The target is CutC, a PF03932 family protein from Bacteroidota.

Target sequence: MSANQILTEIAVFTPESALTAAAAGANRIELCSGYAEGGLSPSAATIQYVKTKVNIPVHVMIRPRTGDFVYSETEKEIILQDIAFCKSAGVEGVVLGALSPHGGIDKEFTARAVKEAHPMEVTFHRAFDLCSDLSGALEDLITCGVKRVLTSGGKPTVILGEKEIAELVDQAADRIIILPGGGIQADTITAFIKNTGVKEIHFSAKRLIKGKAKEKKGIKLTAEGEVSDYTWYECDGEKVKAMREVLSEVELLNL

Starting nanobody, numbered sequentially along the chain: EVQLVESGGGLVQPGGSLRLSCAASGFTISDYLMHWVRQAPGKGLEWIGRINRSGITYYAPSLKSLVTISRDNSKNTLYLQMNSLRAEDTATYYCVRVDFGPGNGSNIHWGQGTTVTVSS

Modelled complex:
């Protein structure tokens, strides 16, 4: 009898967090930079280092800038080159998202990106939640050959989007993995999994780090955000372990 | 060989109490995440609670005031104390060891189960 394990993907924004998440029992890493920006492409050195140090799948965020997801031809070329680099580095997947100006998937570019990524898996990130027709967008992603869609159901959090996520799971019919993300909480996740039928979850397990530097008043190098020039977020390995324990409740019931 | 043997089931009147035991062999019980699960006749599995390696317990919200999980490491035995029993608590009760590790592998070891019948 095969175990019906719920897979965890941990969003990490530093190389040390990737090591912590893997050691704490994460099934997959989403490797980013730019926590305050919601995730940007990490440096080539970060990608190379993490891939050599962890023994679980690494999926790399490919996002060249903040702002919207309607990319210029120059930006599309950069995205394709970043995909090629991840492939040469032996990364198992990439995470991306490109939209048309009209509230839909940029189908032509997404198909090009999937082709360039092969054999790496492609996850379409939460740009999906900005689409005007999530059901139609899901079919477009399936046609493009996307493996996963990261979604909160078009709502601010997965709990608020629970109904929409359940509907997307039913529509997907195992042709694409629905990956819930956005506000995943240990105390609500078991009911959420039962009600939606998702088989993977995406969350960040973060704690705030106060650096060792003495603060200097009157100068700020960051524009706006959750963190200062003296703090940042790292993965909290205890939160990763605690989530694994919670998920075992659901896994036992699905036997 | 890993073995989990539940005992202490039987017939009990509504409102009564019962303590189930799960004797573990082939491993040290405090080294693993342990669960209690039950299955009422004709129903699906229902999660009761767990105890982790640090001894911290968690319970299904509907059962939290009615059950207590503990273990005796000197006897290598897990316990489920049940109070204020109701007819709906009639079920086969299982203790379960879950191997917790990095990556995507989990092994689940089930006991044989012990039956509790709540009836006047």
């Amino acid at each position: 009898m095969s175990a019906n394990q719920i897979l965890t993907e941990i969003a990490v924004f530093t190389p040390e967090s990737a090591l912590t998440a893997a050691a704490a029992g994460a099934n997959r890493i989403e490797l980013c930079s730019g926590y305050a920006e919601g995730g940007l492409s990490p440096s080539a050195a970060t990608i190379q280092y993490v891939k050599t140090k962890v023994n679980i799948p690494v999926h790399v965020m490919i996002r060249p800038r903040t702002g919207d997801f309607v990319y210029s031809e120059t930006e599309k070329e950069i995205i394709l080159q970043d995909i090629a680099f991840c492939k040469s580095a032996g990364v198992e997947g990439v995470v991306l998202g490109a939209l048309s100006p009209h509230g839909g998937i940029d189908k032509e570019f997404t198909a090009r990106a999937v082709k360039e990524a092969h054999p790496m898996e492609v996850t379409f990130h939460r740009a999906f939640d900005l689409c005007s027709d999530l059901s139609g967008a899901l079919e477009d992603l399936i046609t493009c050959g996307v493996k996963r869609v990261l979604t909160s159901g078009g709502k601010p959090t997965v709990i608020l989007g629970e109904k929409e996520i359940a509907e997307l799971v039913d529509q997907a019919a195992d042709r694409i993995i629905i990956l819930p993300g956005g506000g995943i909480q240990a105390d609500t996740i078991t009911a959420f999994i039962k009600n939606t039928g998702v088989k993977e979850i995406h969350f960040s397990a973060k704690r705030l780090i106060k650096g060792k530097a003495k603060e200097k008043k009157g100068i700020k190098l960051t524009a706006e955000g959750e963190v200062s020039d003296y703090t940042w977020y790292e993965c909290d390995g205890e939160k990763v372990k605690a989530m694994r324990e919670v998920l075992s409740e659901v896994e036992l019931l699905n036997l | 060989e890993v073995q989990l043997v539940e005992s202490g089931g039987g017939l009990v009147q509504p409102g009564g109490s019962l303590r189930l035991s799960c004797a573990a062999s082939g491993f040290t019980i405090s080294d693993y995440l342990m669960h209690w699960v039950r299955q009422a006749p004709g129903k699906g599995l229902e999660w009761i609670g767990r105890i982790n390696r640090s001894g911290i317990t968690y319970y299904a919200p509907s059962l939290k005031s009615l059950v207590t999980i503990s273990r005796d490491n000197s006897k290598n035995t897990l316990y489920l104390q049940m109070n204020s029993l109701r007819a709906e608590d009639t079920a086969t009760y299982y203790c379960v060891r879950v191997d917790f590790g990095p990556g995507n592998g989990s092994n689940i070891h089930w006991g044989q189960g012990t039956t509790v019948t709540v009836s006047s």

All structures and binding effects described here are computed predictions, not measurements.

For the G103Q+N104Y variant, the predicted affinity holds steady. Both positions lie in the binder's CDR3 loop, where the original residues only graze the target around Q5 and N27. The larger glutamine and tyrosine do little more, and the starting design remains the baseline.

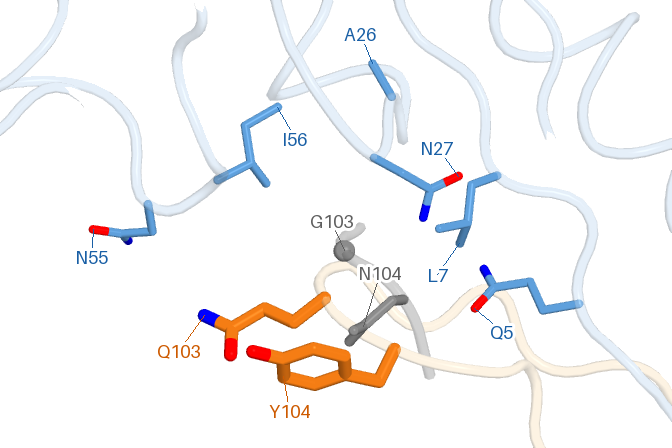
G103Q+N104Y near target Q5, N27 and I56, with old side chains gray, new ones orange and target residues blue. Here and below, any dashes link polar atoms that lie close in one sampled model; the description keeps to bonds found in a majority of the models.

The bottom line on L33V+N104Y is essentially unchanged predicted binding. In CDR1, valine rests against target E245 as leucine does. Y104 now pairs its backbone with that of target Q5, lies against L7, K199 and E200, and hydrogen-bonds to E200. Binder F100 and G101 also gain contacts, while N52 loses its hydrogen bond to target E245. Extra contacts need not mean a better design, and neither replacement is kept.

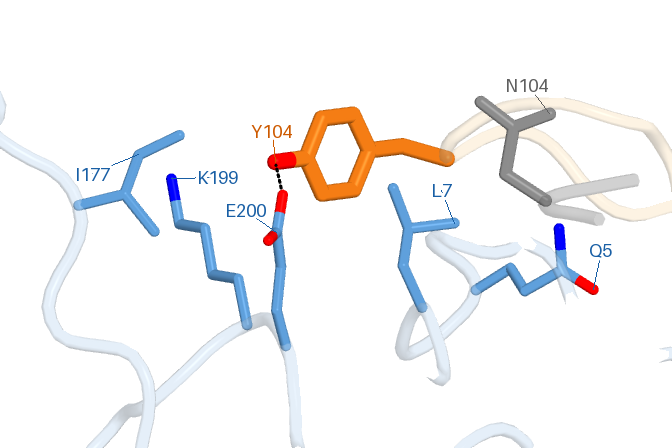
N104Y near target Q5, L7, K199 and E200, with the old binder laid onto the new pose.

One would expect the N104G variant to bind the target far more tightly than the baseline. Where asparagine only brushes target Q5 and N27, glycine hydrogen-bonds to both through its backbone. Glycine allows backbone angles that are costly for most residues, so it may help this version of the loop settle against the target. N104G is carried forward.

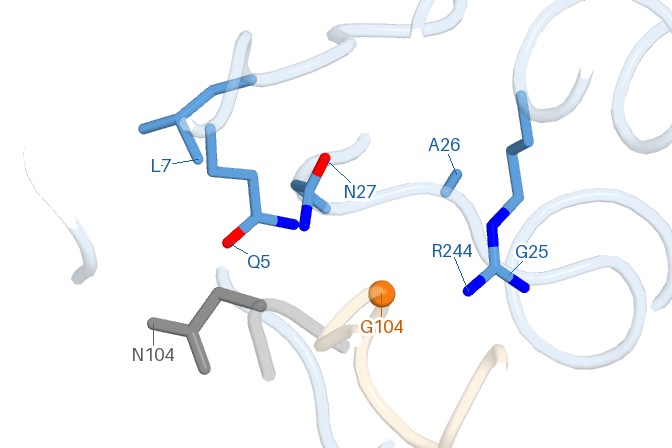
N104G with target Q5, N27 and R244.

Looking at F100Y, the predicted binding verdict is strongly unfavorable. This CDR3 phenylalanine lies against R244 and E245 of a target helix, residues whose charged tips sit on carbon stems that a ring can cover. Tyrosine stays on target R244, meets S248 and hydrogen-bonds to E251, but leaves E245. Accommodating the hydroxyl may pull the ring from a better seat. The baseline keeps F100.

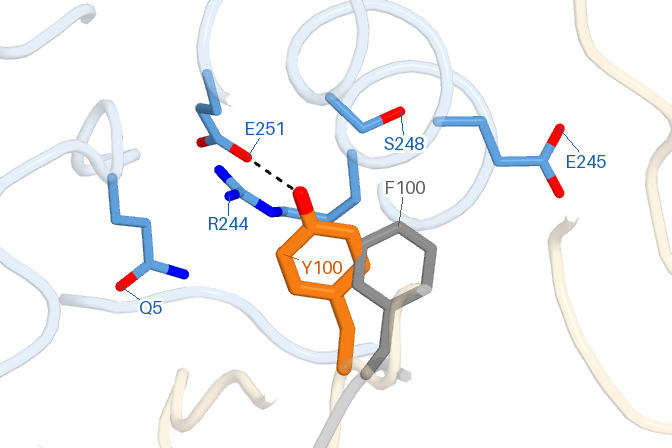
F100Y beside target R244, E245, S248 and E251.

V98W+G101A likely disfavors complex formation by a wide margin. In the baseline CDR3, V98 touches target S248 and G101 has no lasting partner. The variant docks differently, with W98 against target R126, K155 and P156, and A101 against target G38. The bulky tryptophan may not fit the original site, though its effect cannot be separated from the alanine's. Both are dropped.

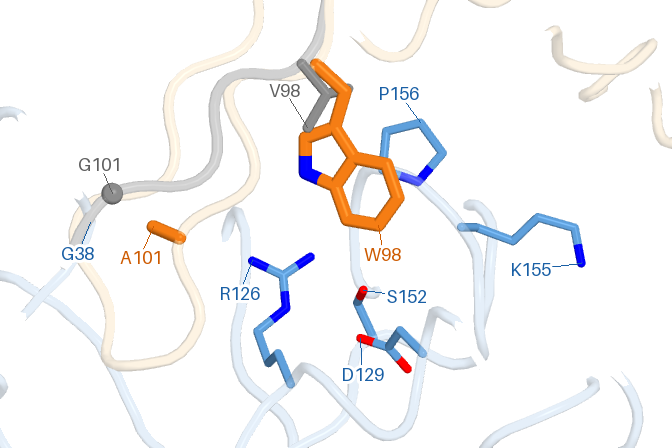
V98W+G101A near target G38, R126, K155 and P156, with the old binder laid onto the new pose.

For the D99S+G103Q+G104Y variant, the computed affinity declines. Binder position 99 makes no steady contact either way. The two glycines, however, supply backbone hydrogen bonds to target N27 and Q5, and these vanish: Q103 merely skims target N55, and Y104 finds no stable partner. Binder S106 gains a hydrogen bond to target E251, but R50 loses its salt bridge to target E245. The lost bonds plausibly explain the decline, and the baseline stands.

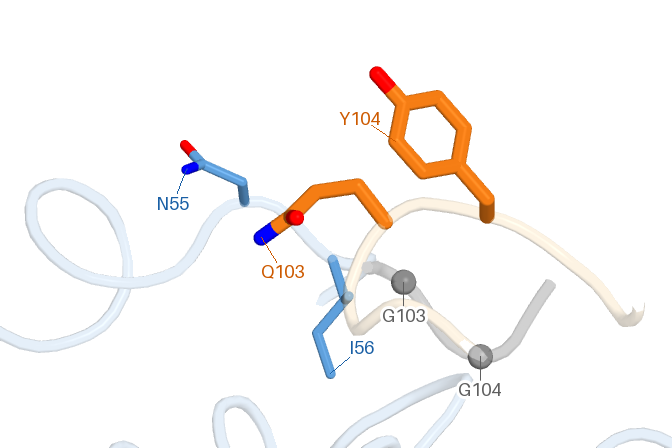
G103Q+G104Y near target N55 and I56, with the old binder laid onto the new pose.

The bottom line on R50V+V98N+G101D is much poorer predicted binding. The variant has no reliable placement, so only the old contacts offer clues. R50, in CDR2, forms salt bridges with target E245 and E249, which valine cannot do. Removing a positive charge and adding a negative one may suit this acidic helix badly, and V98N also turns a nonpolar contact polar. None is kept.

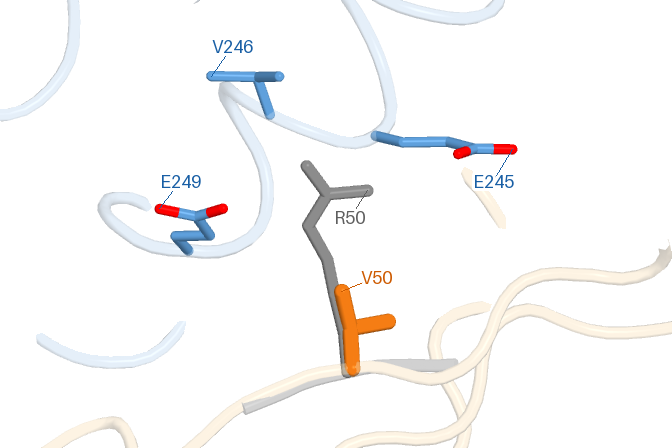
R50V by target E245, V246 and E249, with the variant laid onto the earlier design's pose.

One would expect H35L+F100Y+G105P to bind far more weakly than the baseline. Again the docking is uncertain. Leucine cannot reproduce the hydrogen bond from CDR1 residue H35 to target S248, and proline restricts the loop beside G104. Since F100Y alone already carries a large predicted penalty, this variant says little about the other two replacements. The baseline is unchanged.

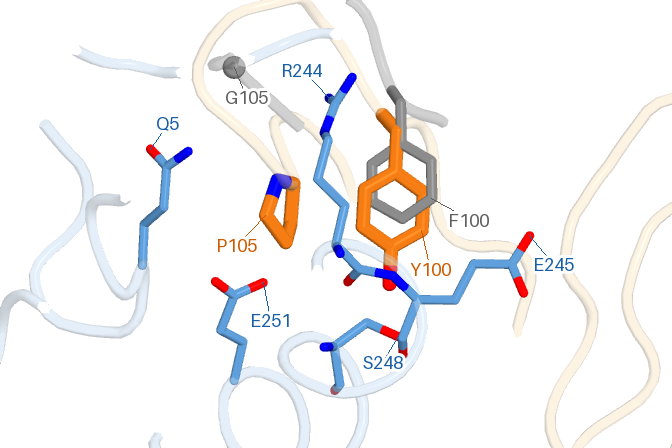
F100Y+G105P near target Q5, R244 and E251, with the variant laid onto the earlier design's pose.

For H35L+F100Q+G104N, the modelled binding verdict is strongly unfavorable. No trustworthy complex emerges. The binder gives up the histidine nestled against target S248, E249 and L252, the ring covering R244 and E245, and the glycine bonded to Q5 and N27. Any of these losses could contribute, and all three replacements are set aside.

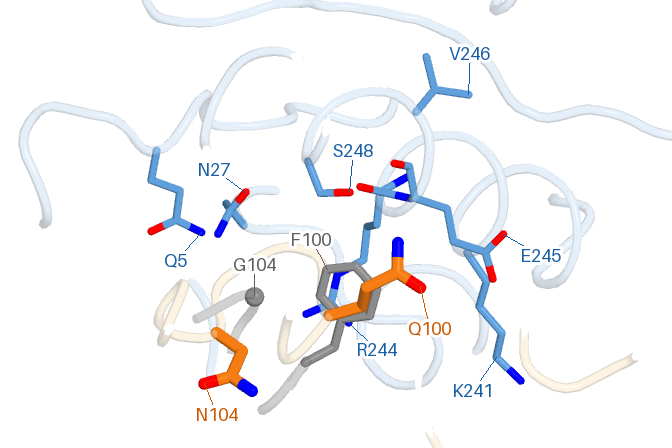
F100Q+G104N near target Q5, N27, R244 and E245, with the variant laid onto the earlier design's pose.

G103R+S106Y+I108F likely favors complex formation. R103 retains the backbone hydrogen bond to target N27 and adds packing against N55 and I56. Where serine hardly reaches the target, Y106 covers its Q5, S248 and E251 and hydrogen-bonds to its R244 backbone. F108 extends isoleucine's contact with target L252 to E251 and L255. Broader coverage by CDR3 seems to outweigh the loss of the salt bridge between binder R50 and target E245, though no single replacement can be credited. All three enter the baseline.

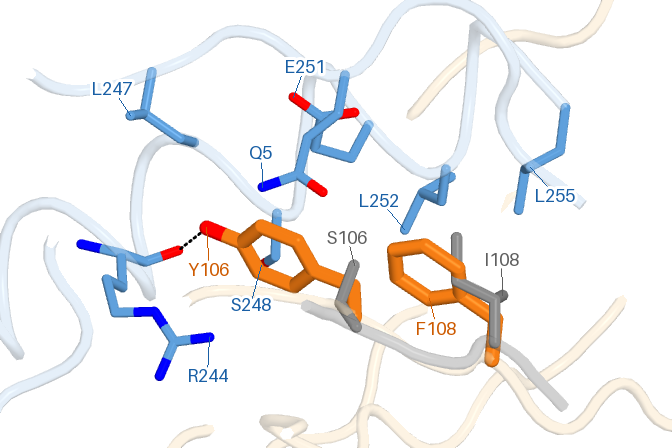
S106Y+I108F with target Q5, R244, S248, E251, L252 and L255.

Once H35Y is made, the predicted interaction with the target is severely undermined. Tyrosine still hydrogen-bonds to target S248 and even reaches the backbone of S248 and E249. Elsewhere, however, binder G104 loses its bonds to target N27 and R244, V98 leaves target S248, and binder R53 approaches the similarly charged target K241. The larger ring may gain its local bonds by displacing the rest of the binder. H35 stays.

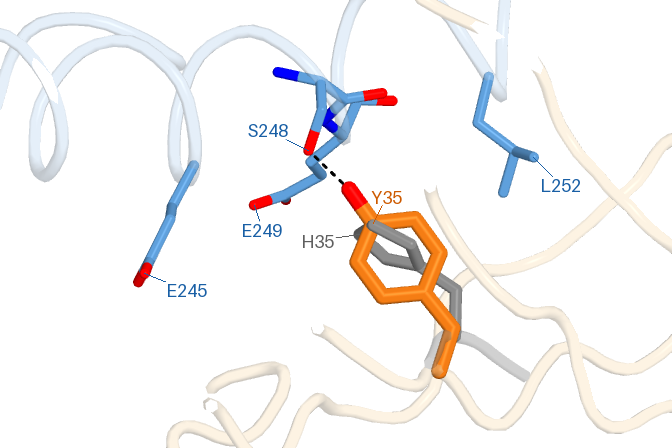
H35Y beside target E245, S248, E249 and L252.

For the F100W+R103G+G104Y variant, the predicted affinity falls sharply. W100 touches target R244 but no longer E245, echoing F100Y. Binder position 103 loses its hold on target N27, N55 and I56. Y104 picks up target I56 and keeps the backbone bond to R244, but not those to Q5 and N27. With several contacts disturbed together, the cause cannot be assigned, and the baseline stands.

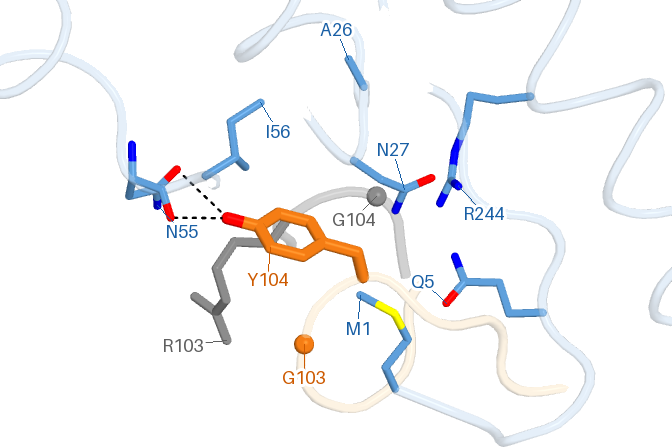
R103G+G104Y near target Q5, N27, N55, I56 and R244.

The bottom line on G105R+Y106P is improved predicted binding. The local contacts do not explain it well: both CDR3 positions lose hydrogen bonds to target R244, R105 only grazes target S2 and Q5, and P106 retains packing against target Q5 and E251. Binder R50 does regain its salt bridge to target E245, although G104 loses its bond to target N27. Proline may hold the loop in a shape that seats the whole binder better. The pair is carried forward.

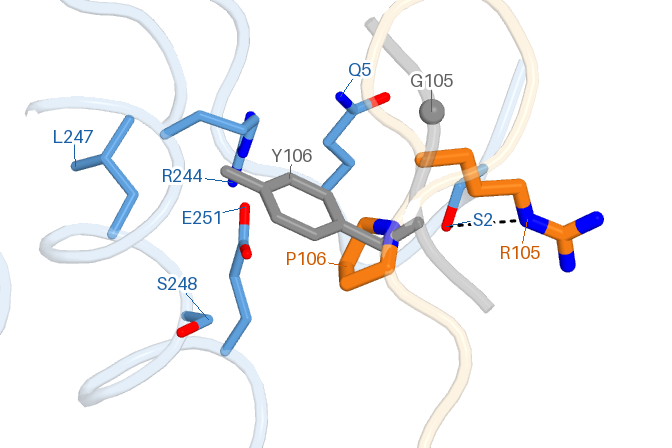
G105R+Y106P with target S2, Q5, R244 and E251.

One would expect the G104W variant to bind about as tightly as the baseline. Tryptophan keeps the backbone bond to target Q5, loses the one to R244 and lies against A24 and G25. Binder N52 gains a hydrogen bond to target E245, while W47 and F100 shed some packing. Gains and losses appear to cancel, so this loop can accommodate a large residue at 104. The baseline keeps glycine.

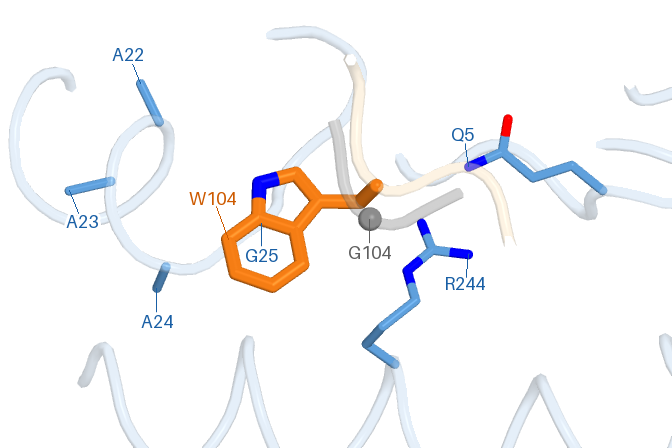
G104W near target Q5, A24, G25 and R244.

The best design overall carries G103R+N104G+G105R+S106P+I108F and is predicted to bind far better than the start, with a confidently modelled interface.

Its sequence: EVQLVESGGGLVQPGGSLRLSCAASGFTISDYLMHWVRQAPGKGLEWIGRINRSGITYYAPSLKSLVTISRDNSKNTLYLQMNSLRAEDTATYYCVRVDFGPRGRPNFHWGQGTTVTVSS

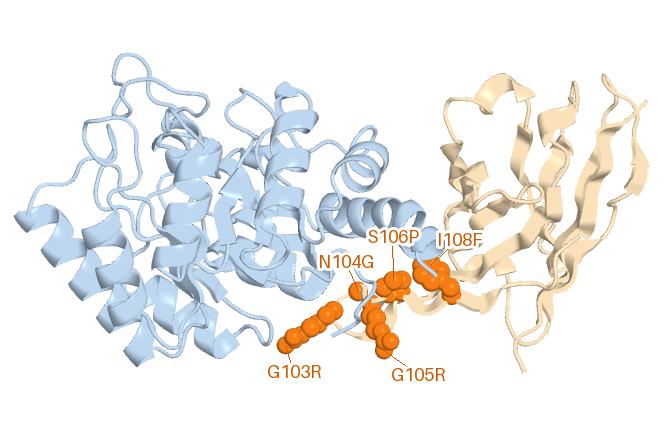
The whole final complex, with the target pale blue, the binder pale orange and side chains that differ from the start as orange spheres.

The predictions favor a binder that grips the target helix spanning R244 to L253. They favor a positive R50 facing target E245 and E249, a compact hydrogen-bonding H35 at target S248, and a plain phenyl ring at 100 across target R244 and E245. Nonpolar side chains, from framework V37, L45, W47 and W110 and from CDR3 F108, cover target L252, L253 and L255.

Beside the helix, the predictions favor a CDR3 whose backbone at 103 and 104 can hydrogen-bond to target Q5, N27 and R244. Glycine in place of asparagine at 104 is the only gain traced to a single replacement, although tryptophan matches it in the final loop. R103, R105, P106 and F108 are supported only in combination. The clearest things to avoid are tyrosine at 35 or 100, followed by combinations that remove R50, put bulk at 98 or detach the loop backbone. A new hydrogen bond is worth little if established contacts slip to make room for it.